The target is a homing endonuclease from Glomeraceae.

Target sequence: MTRTYPCLTLLHSIWYLNGSKVIPASIFEDLTPVALALWAQGDGTKRNRGFTFNTQCFTLQQAVLLLNVLHIKFGLDCTIYYDRGKPLVHVRSNSMSTFRAIVYPYFHPSMLYKLQ

Starting minibinder sequence: QPAGNLSKADVKAVLVGFFERNARDPKAHPEYDDEYDEADDQRILEELRTMPLSPEMVAILNGMSAEVIARARAAA

Predicted complex (target, then binder):
Amino acid sequence: MTRTYPCLTLLHSIWYLNGSKVIPASIFEDLTPVALALWAQGDGTKRNRGFTFNTQCFTLQQAVLLLNVLHIKFGLDCTIYYDRGKPLVHVRSNSMSTFRAIVYPYFHPSMLYKLQ
Amino acid sequence: QPAGNLSKADVKAVLVGFFERNARDPKAHPEYDDEYDEADDQRILEELRTMPLSPEMVAILNGMSAEVIARARAAA
């Protein structure tokens, strides 16, 4: 099954209320290391440097909020990367060792190539 | 417990401040990350500074714990 709207499948139980896309008010608590690992496996892409979450389904305000959660909760240095006019949350290369350490315990072996 | 009500200016400052700090971090130097685009960062900062906050965003930021808000302010 090829995903055409990647954030729907990984984050469905977290991000949706009655078919509408929302970020829950409890996002700081809900985005645990396990949730981050699931998000990365379903919606993430390894870049030449760093790692990008495919957040095309979120508004700019929502993407920046998620960037803030990643910084506050995990100490990850992120920025916004534009791809085809859509804002994506990008984990910068200087945070990749921290990012890998957080998510590696919960990654399926078949997905480990995303963390190389 | 909730940290109480932030003013709309405080809520916007939290949102903008984290992005601005990350965009200007010396470790974010363009030589170290191909995905960095300074022109996009400046456009995003302008948009964040001028756009109205959605009610959902205000509710999320006001519902964050005092600890999270304190960390956000210290990081800005």

All structures here are predicted, and the binding outcomes are computed from them rather than measured.

## Trial 1: Met57

Q: What does p.Met57Gln do in helix 3 of the starting binder?

A: Predicted binding is much weaker, so the starting design remains the parent, the best design so far. Met57 lies against target Gln61, Gln62 and Leu65, whereas the variant cannot be placed reliably on the target. Glutamine is similar in length but polar, suggesting that this site needs a hydrophobic side chain.

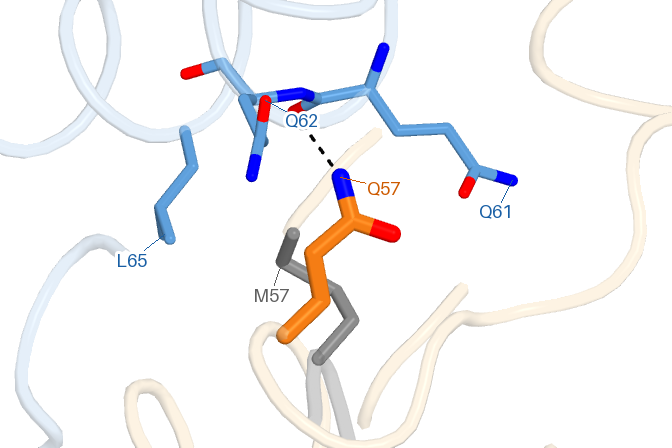
Binder p.Met57Gln near target Gln61, Gln62 and Leu65, with the old side chain gray, the new one orange and target residues blue. Only one of the repeated predictions is pictured each time, with dashes for its possible hydrogen bonds; the text follows the consensus of the predictions, so the two can differ.

## Trial 2: Tyr36

Q: How does the loop substitution p.Tyr36Leu fare?

A: Predicted binding is about the same, and the parent stays. Tyr36 has no stable target contact, while leucine meets target Arg47 and Tyr81. The binder shifts, however, and its Glu35 stops packing against those same residues, which may cancel the gain.

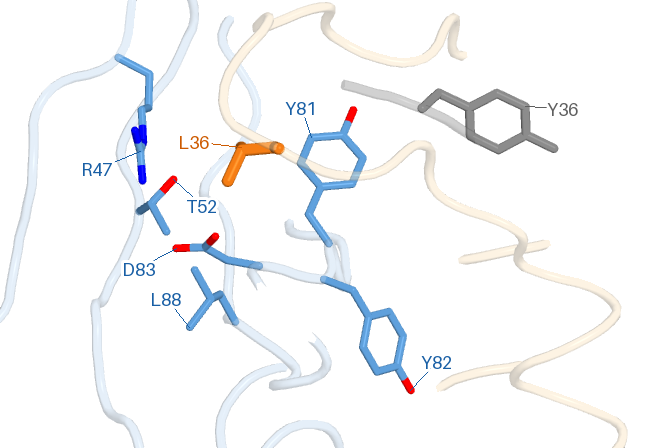
Binder p.Tyr36Leu near target Arg47 and Tyr81, with the old binder overlaid on the new pose.

## Trial 3: Pro26

Q: What follows from p.Pro26Asn in helix 1?

A: Predicted binding is much stronger, and this variant becomes the parent. Proline makes no lasting target contact, but asparagine hydrogen-bonds to target Thr79 and Arg92. Binder His29 and Tyr32 also gain contacts with that arginine. The amide probably suits this polar patch, and removing proline may steady the helix.

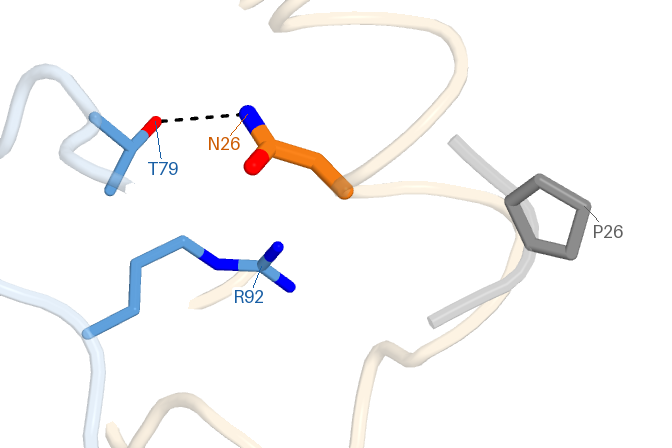
Binder p.Pro26Asn near target Thr79 and Arg92, with the old binder overlaid on the new pose.

## Trial 4: Phe18 and Leu53

Q: What happens when p.Phe18Ser in helix 1 accompanies p.Leu53His in a loop?

A: Predicted binding hardly changes, and neither is kept. Serine replaces phenylalanine's packing against target Asn68 with a hydrogen bond, possibly an even trade. Binder Leu53 only grazes target Gln61, so little seems lost when histidine finds no steady partner.

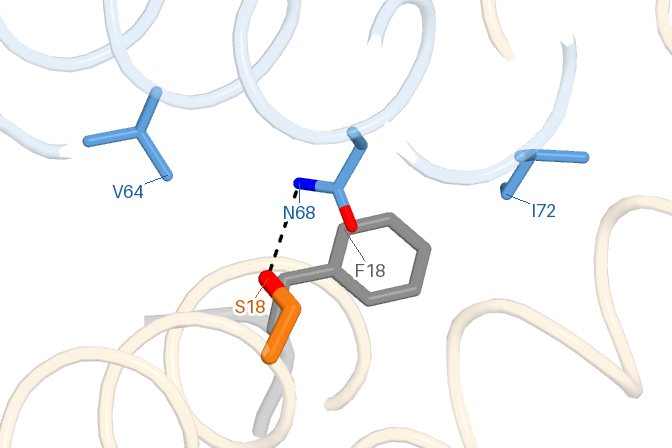
Binder p.Phe18Ser near target Val64, Asn68 and Ile72.

## Trial 5: Glu47

Q: How does p.Glu47Trp in helix 2 compare with the parent?

A: It gives much weaker predicted binding and is dropped. Both side chains touch target Leu60, but the variant loses the packing of binder Phe19 against target Ile80 and of binder Leu48 against target Leu60. The bulky ring may keep these hydrophobic surfaces from seating together.

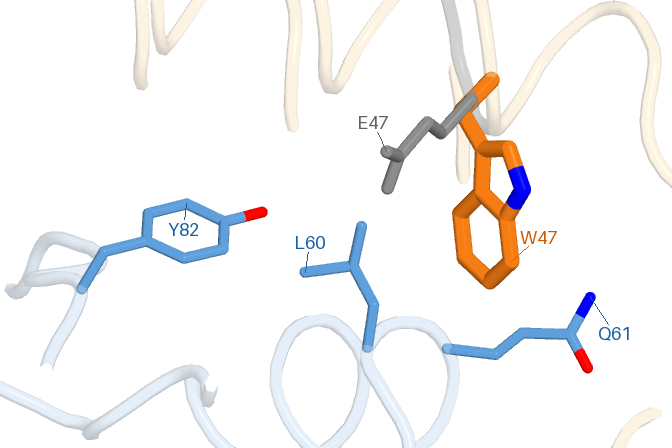
Binder p.Glu47Trp near target Leu60, Gln61 and Tyr82.

## Trial 6: Asp40 and Ile60

Q: What comes of pairing p.Asp40Tyr in helix 2 with p.Ile60Trp in helix 3?

A: Predicted binding is weaker, so the parent stands. Tyrosine reaches target Tyr82, where aspartate has no stable contact. Tryptophan keeps isoleucine's contacts with target Ile23, Pro24 and Leu65 and adds Ala25. These gains do not explain the decline, and neither substitution can be blamed alone.

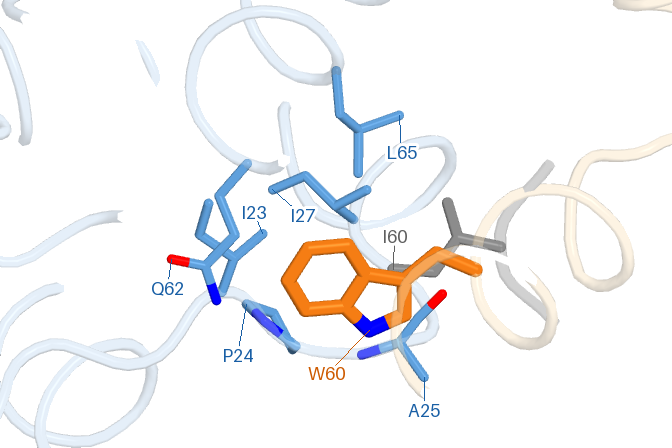
Binder p.Ile60Trp near target Ile23, Pro24, Ala25 and Leu65.

## Trial 7: Met51

Q: What is the effect of the loop substitution p.Met51Asn?

A: Predicted binding stays level, and the parent is retained. Methionine rests against target Gln61, which the shorter asparagine only brushes. That packing appears to contribute little.

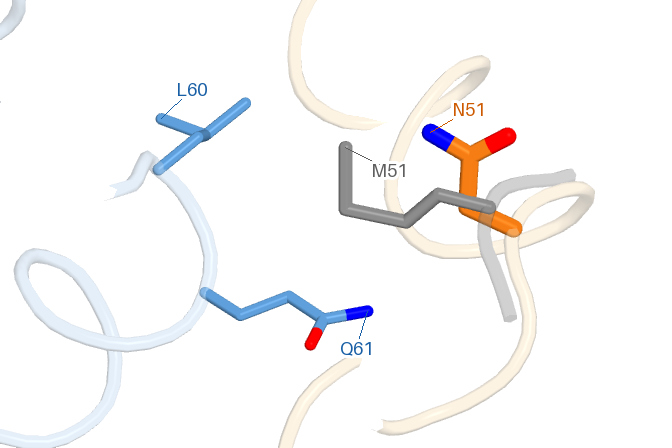
Binder p.Met51Asn near target Leu60 and Gln61.

## Trial 8: Asp33

Q: How does the loop substitution p.Asp33Tyr turn out?

A: With predicted binding much the same, Asp33 stays. Aspartate touches target Tyr81 and forms a salt bridge with target Arg92, while tyrosine lies against target Thr79, His90 and Arg92. Ring packing may compensate for the lost charge pair.

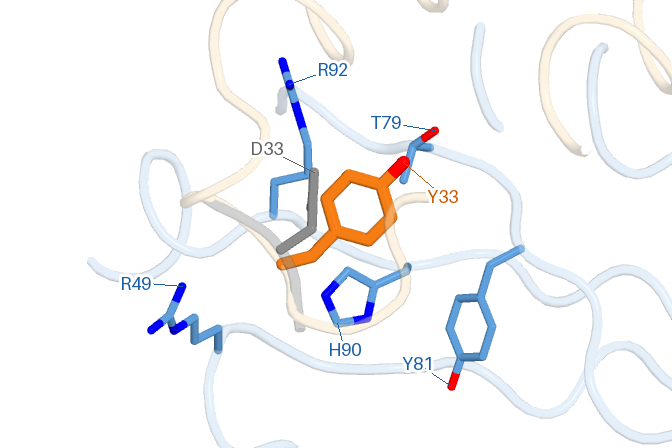
Binder p.Asp33Tyr near target Thr79, Tyr81, His90 and Arg92.

## Trial 9: Ile44 and Leu48

Q: What do p.Ile44Val and p.Leu48Pro do together in helix 2?

A: They leave predicted binding far weaker and are discarded. In the parent, Ile44 contacts target Leu60, Ile80 and Tyr82, and Leu48 contacts target Leu60, Gln61 and Val64. The variant has no dependable docked position. Valine offers less hydrophobic surface and proline can break a helix, so either or both could be responsible.

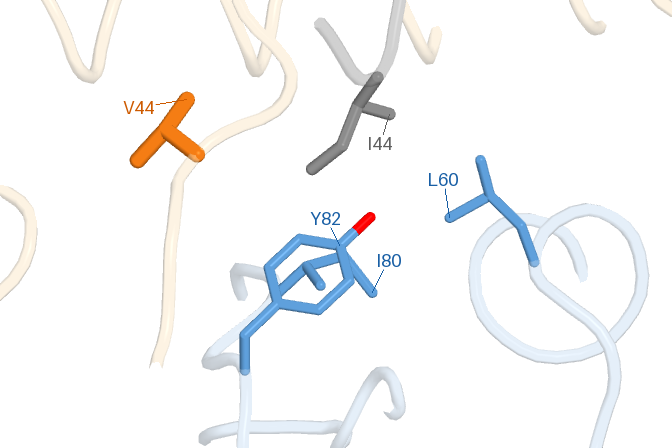
Binder p.Ile44Val near target Leu60, Ile80 and Tyr82, with the variant overlaid on the parent's pose.

## Trial 10: Val68

Q: What does p.Val68Leu do in helix 4?

A: Predicted binding is essentially unchanged, and valine remains. Both side chains meet target Phe28, so leucine's extra length seems to add little at this aromatic surface.

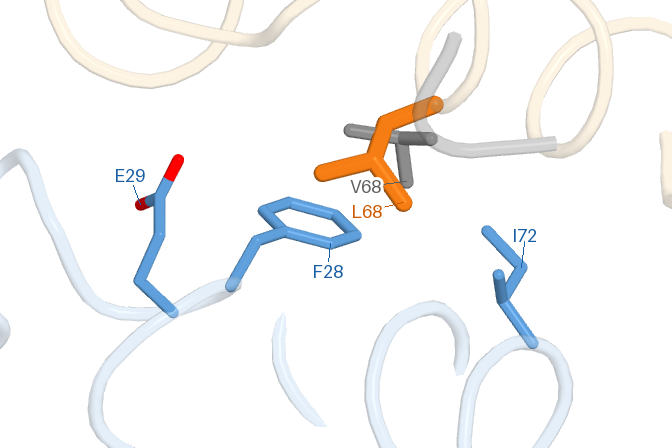
Binder p.Val68Leu near target Phe28, Glu29 and Ile72.

## Trial 11: Phe18

Q: How does p.Phe18Leu in helix 1 fare?

A: The variant roughly matches the parent in predicted binding and is not adopted. Leucine sits against target Asn68 just as phenylalanine does. Together with the earlier serine variant, this suggests that an aromatic ring is optional here.

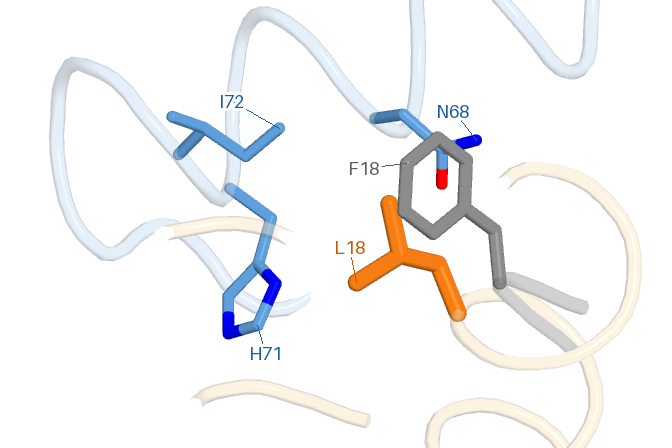
Binder p.Phe18Leu near target Asn68, His71 and Ile72.

## Trial 12: Phe19

Q: What about the neighboring substitution, p.Phe19Tyr?

A: There is no clear change in predicted binding, so Phe19 stays. Either ring contacts target Leu67 and Ile80. Tyrosine adds a hydrogen bond to target Thr79 but loses contact with target Val64, and these effects may balance.

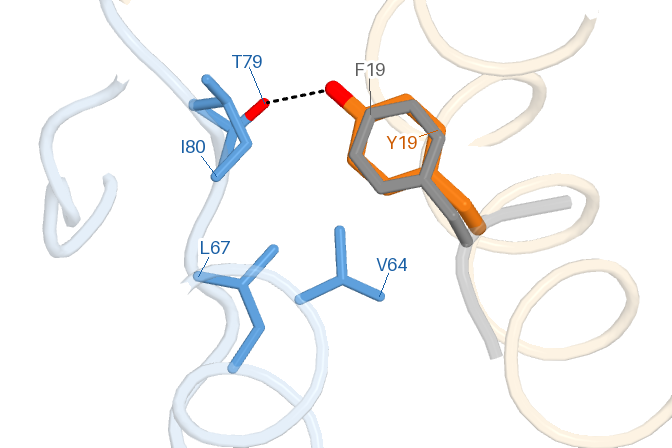
Binder p.Phe19Tyr near target Val64, Leu67, Thr79 and Ile80.

## Trial 13: Asp34

Q: What results from the loop substitution p.Asp34Thr?

A: Predicted binding holds about steady, and the parent carries on. Aspartate hydrogen-bonds with target Asn48, Arg49 and Tyr81, all of which threonine merely skims. Such loop bonds may be worth little because water competes for the same groups.

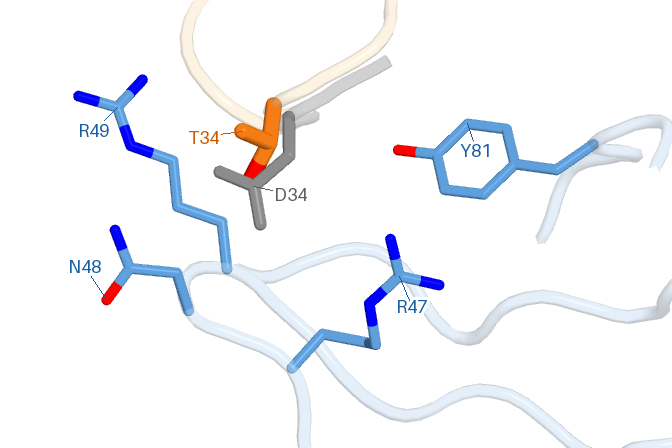
Binder p.Asp34Thr near target Asn48, Arg49 and Tyr81.

## Trial 14: Ala72

Q: How does p.Ala72Met in helix 4 compare with the parent?

A: Predicted binding is stronger, making this the new parent. Alanine scarcely reaches target Ile72, while methionine settles against both it and target Asn68. The long, flexible side chain plausibly fills space along the target helix, outweighing the hydrogen bonds that binder Asp34 loses with target Asn48.

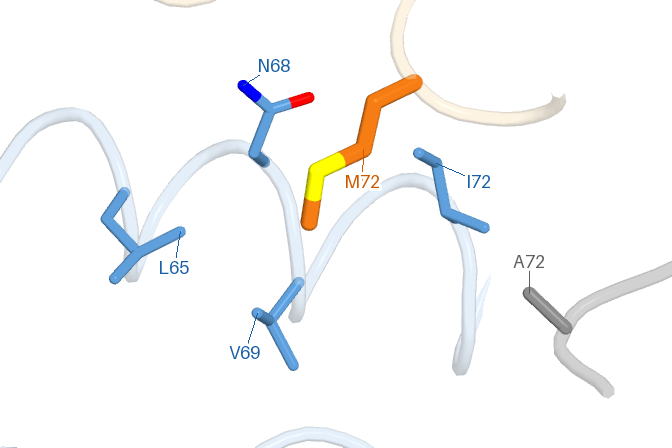
Binder p.Ala72Met near target Leu65, Asn68 and Ile72, with the old binder overlaid on the new pose.

## Trial 15: Asn22 and Asp40

Q: What happens with p.Asn22Val in helix 1 plus p.Asp40Arg in helix 2?

A: The pair gives stronger predicted binding, and both enter the parent. Valine still touches target Thr79 but gives up asparagine's hydrogen bonds to it and to the target Cys78 backbone. Unlike aspartate, arginine reaches the target, hydrogen-bonding to its Ile80 backbone and lying against its Tyr82. That reach may help, but neither substitution is tested alone.

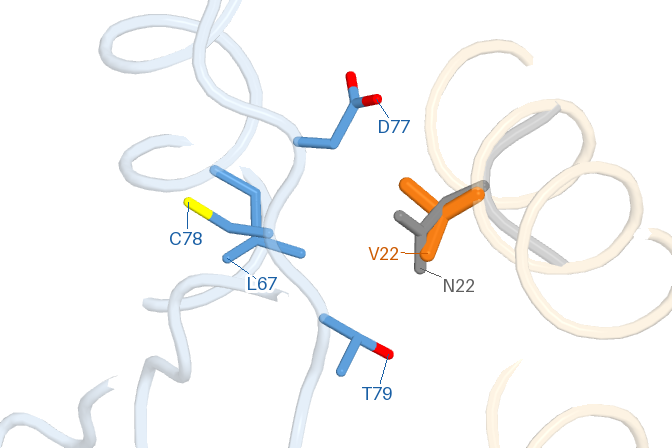
Binder p.Asn22Val near target Cys78 and Thr79.

## Trial 16: Phe18 and Leu48

Q: What happens with p.Phe18Thr in helix 1 plus p.Leu48Arg in helix 2?

A: Predicted binding becomes much weaker, and the parent is kept. Phe18 now touches target Leu67, Asn68 and His71, whereas threonine retains only Asn68, adding a hydrogen bond. Arginine keeps leucine's contact with target Leu60 but exchanges target Val64 for Gln61, and binder Phe19 also loses Val64. Since position 18 tolerates other changes, a charge on this hydrophobic patch is the likelier cause, though the effects are not separated.

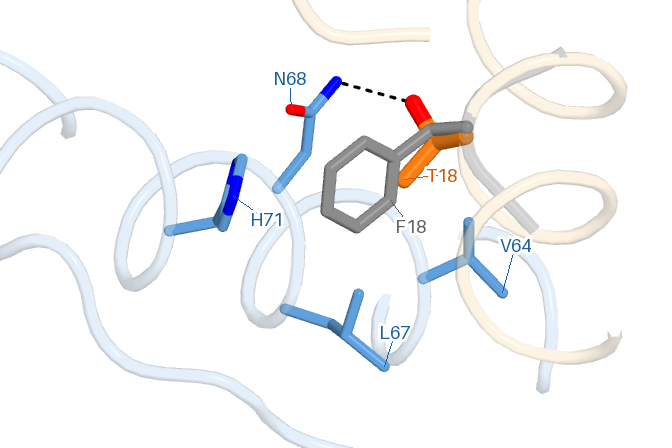
Binder p.Phe18Thr near target Leu67, Asn68 and His71.

## The overall best design

The best design comes from trial 15 and carries p.Asn22Val, p.Pro26Asn, p.Asp40Arg and p.Ala72Met. Its predicted binding is much stronger than the starting design's, and its interface is modelled with confidence.

Final sequence: QPAGNLSKADVKAVLVGFFERVARDNKAHPEYDDEYDEARDQRILEELRTMPLSPEMVAILNGMSAEVIARMRAAA

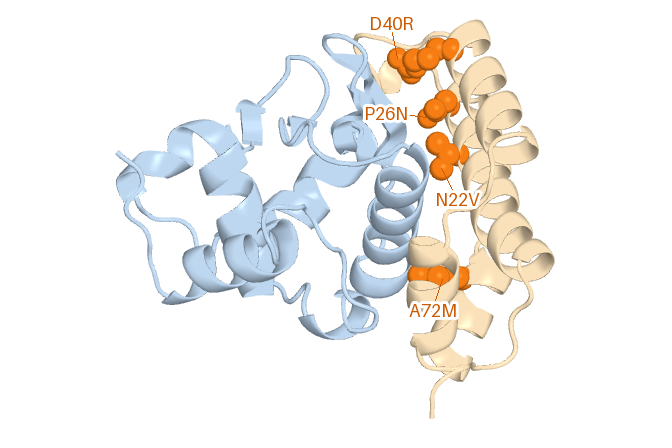
The whole final complex, with the target pale blue, the binder pale orange and side chains that differ from the start as orange spheres.

## What this target wants from a binder

The predictions favor hydrophobic side chains along the target helix from Leu60 to Ile72 and the adjacent strand around Ile80. Binder Leu15, Phe19, Ile44, Leu48 and Met57 supply that surface, and a long side chain such as Met72 extends it. Beside it, they favor a hydrogen-bonding residue at binder position 26, facing target Thr79 and Arg92, along with binder Val22 and Arg40 as a pair.

Binder positions 18, 33, 34, 36, 51, 53 and 68 appear more forgiving, and position 19 accepts either phenylalanine or tyrosine. The predictions argue against polar glutamine at 57, bulky tryptophan at 47, the Tyr40 and Trp60 combination, and probably proline or arginine at 48, although each of those appears only alongside another substitution.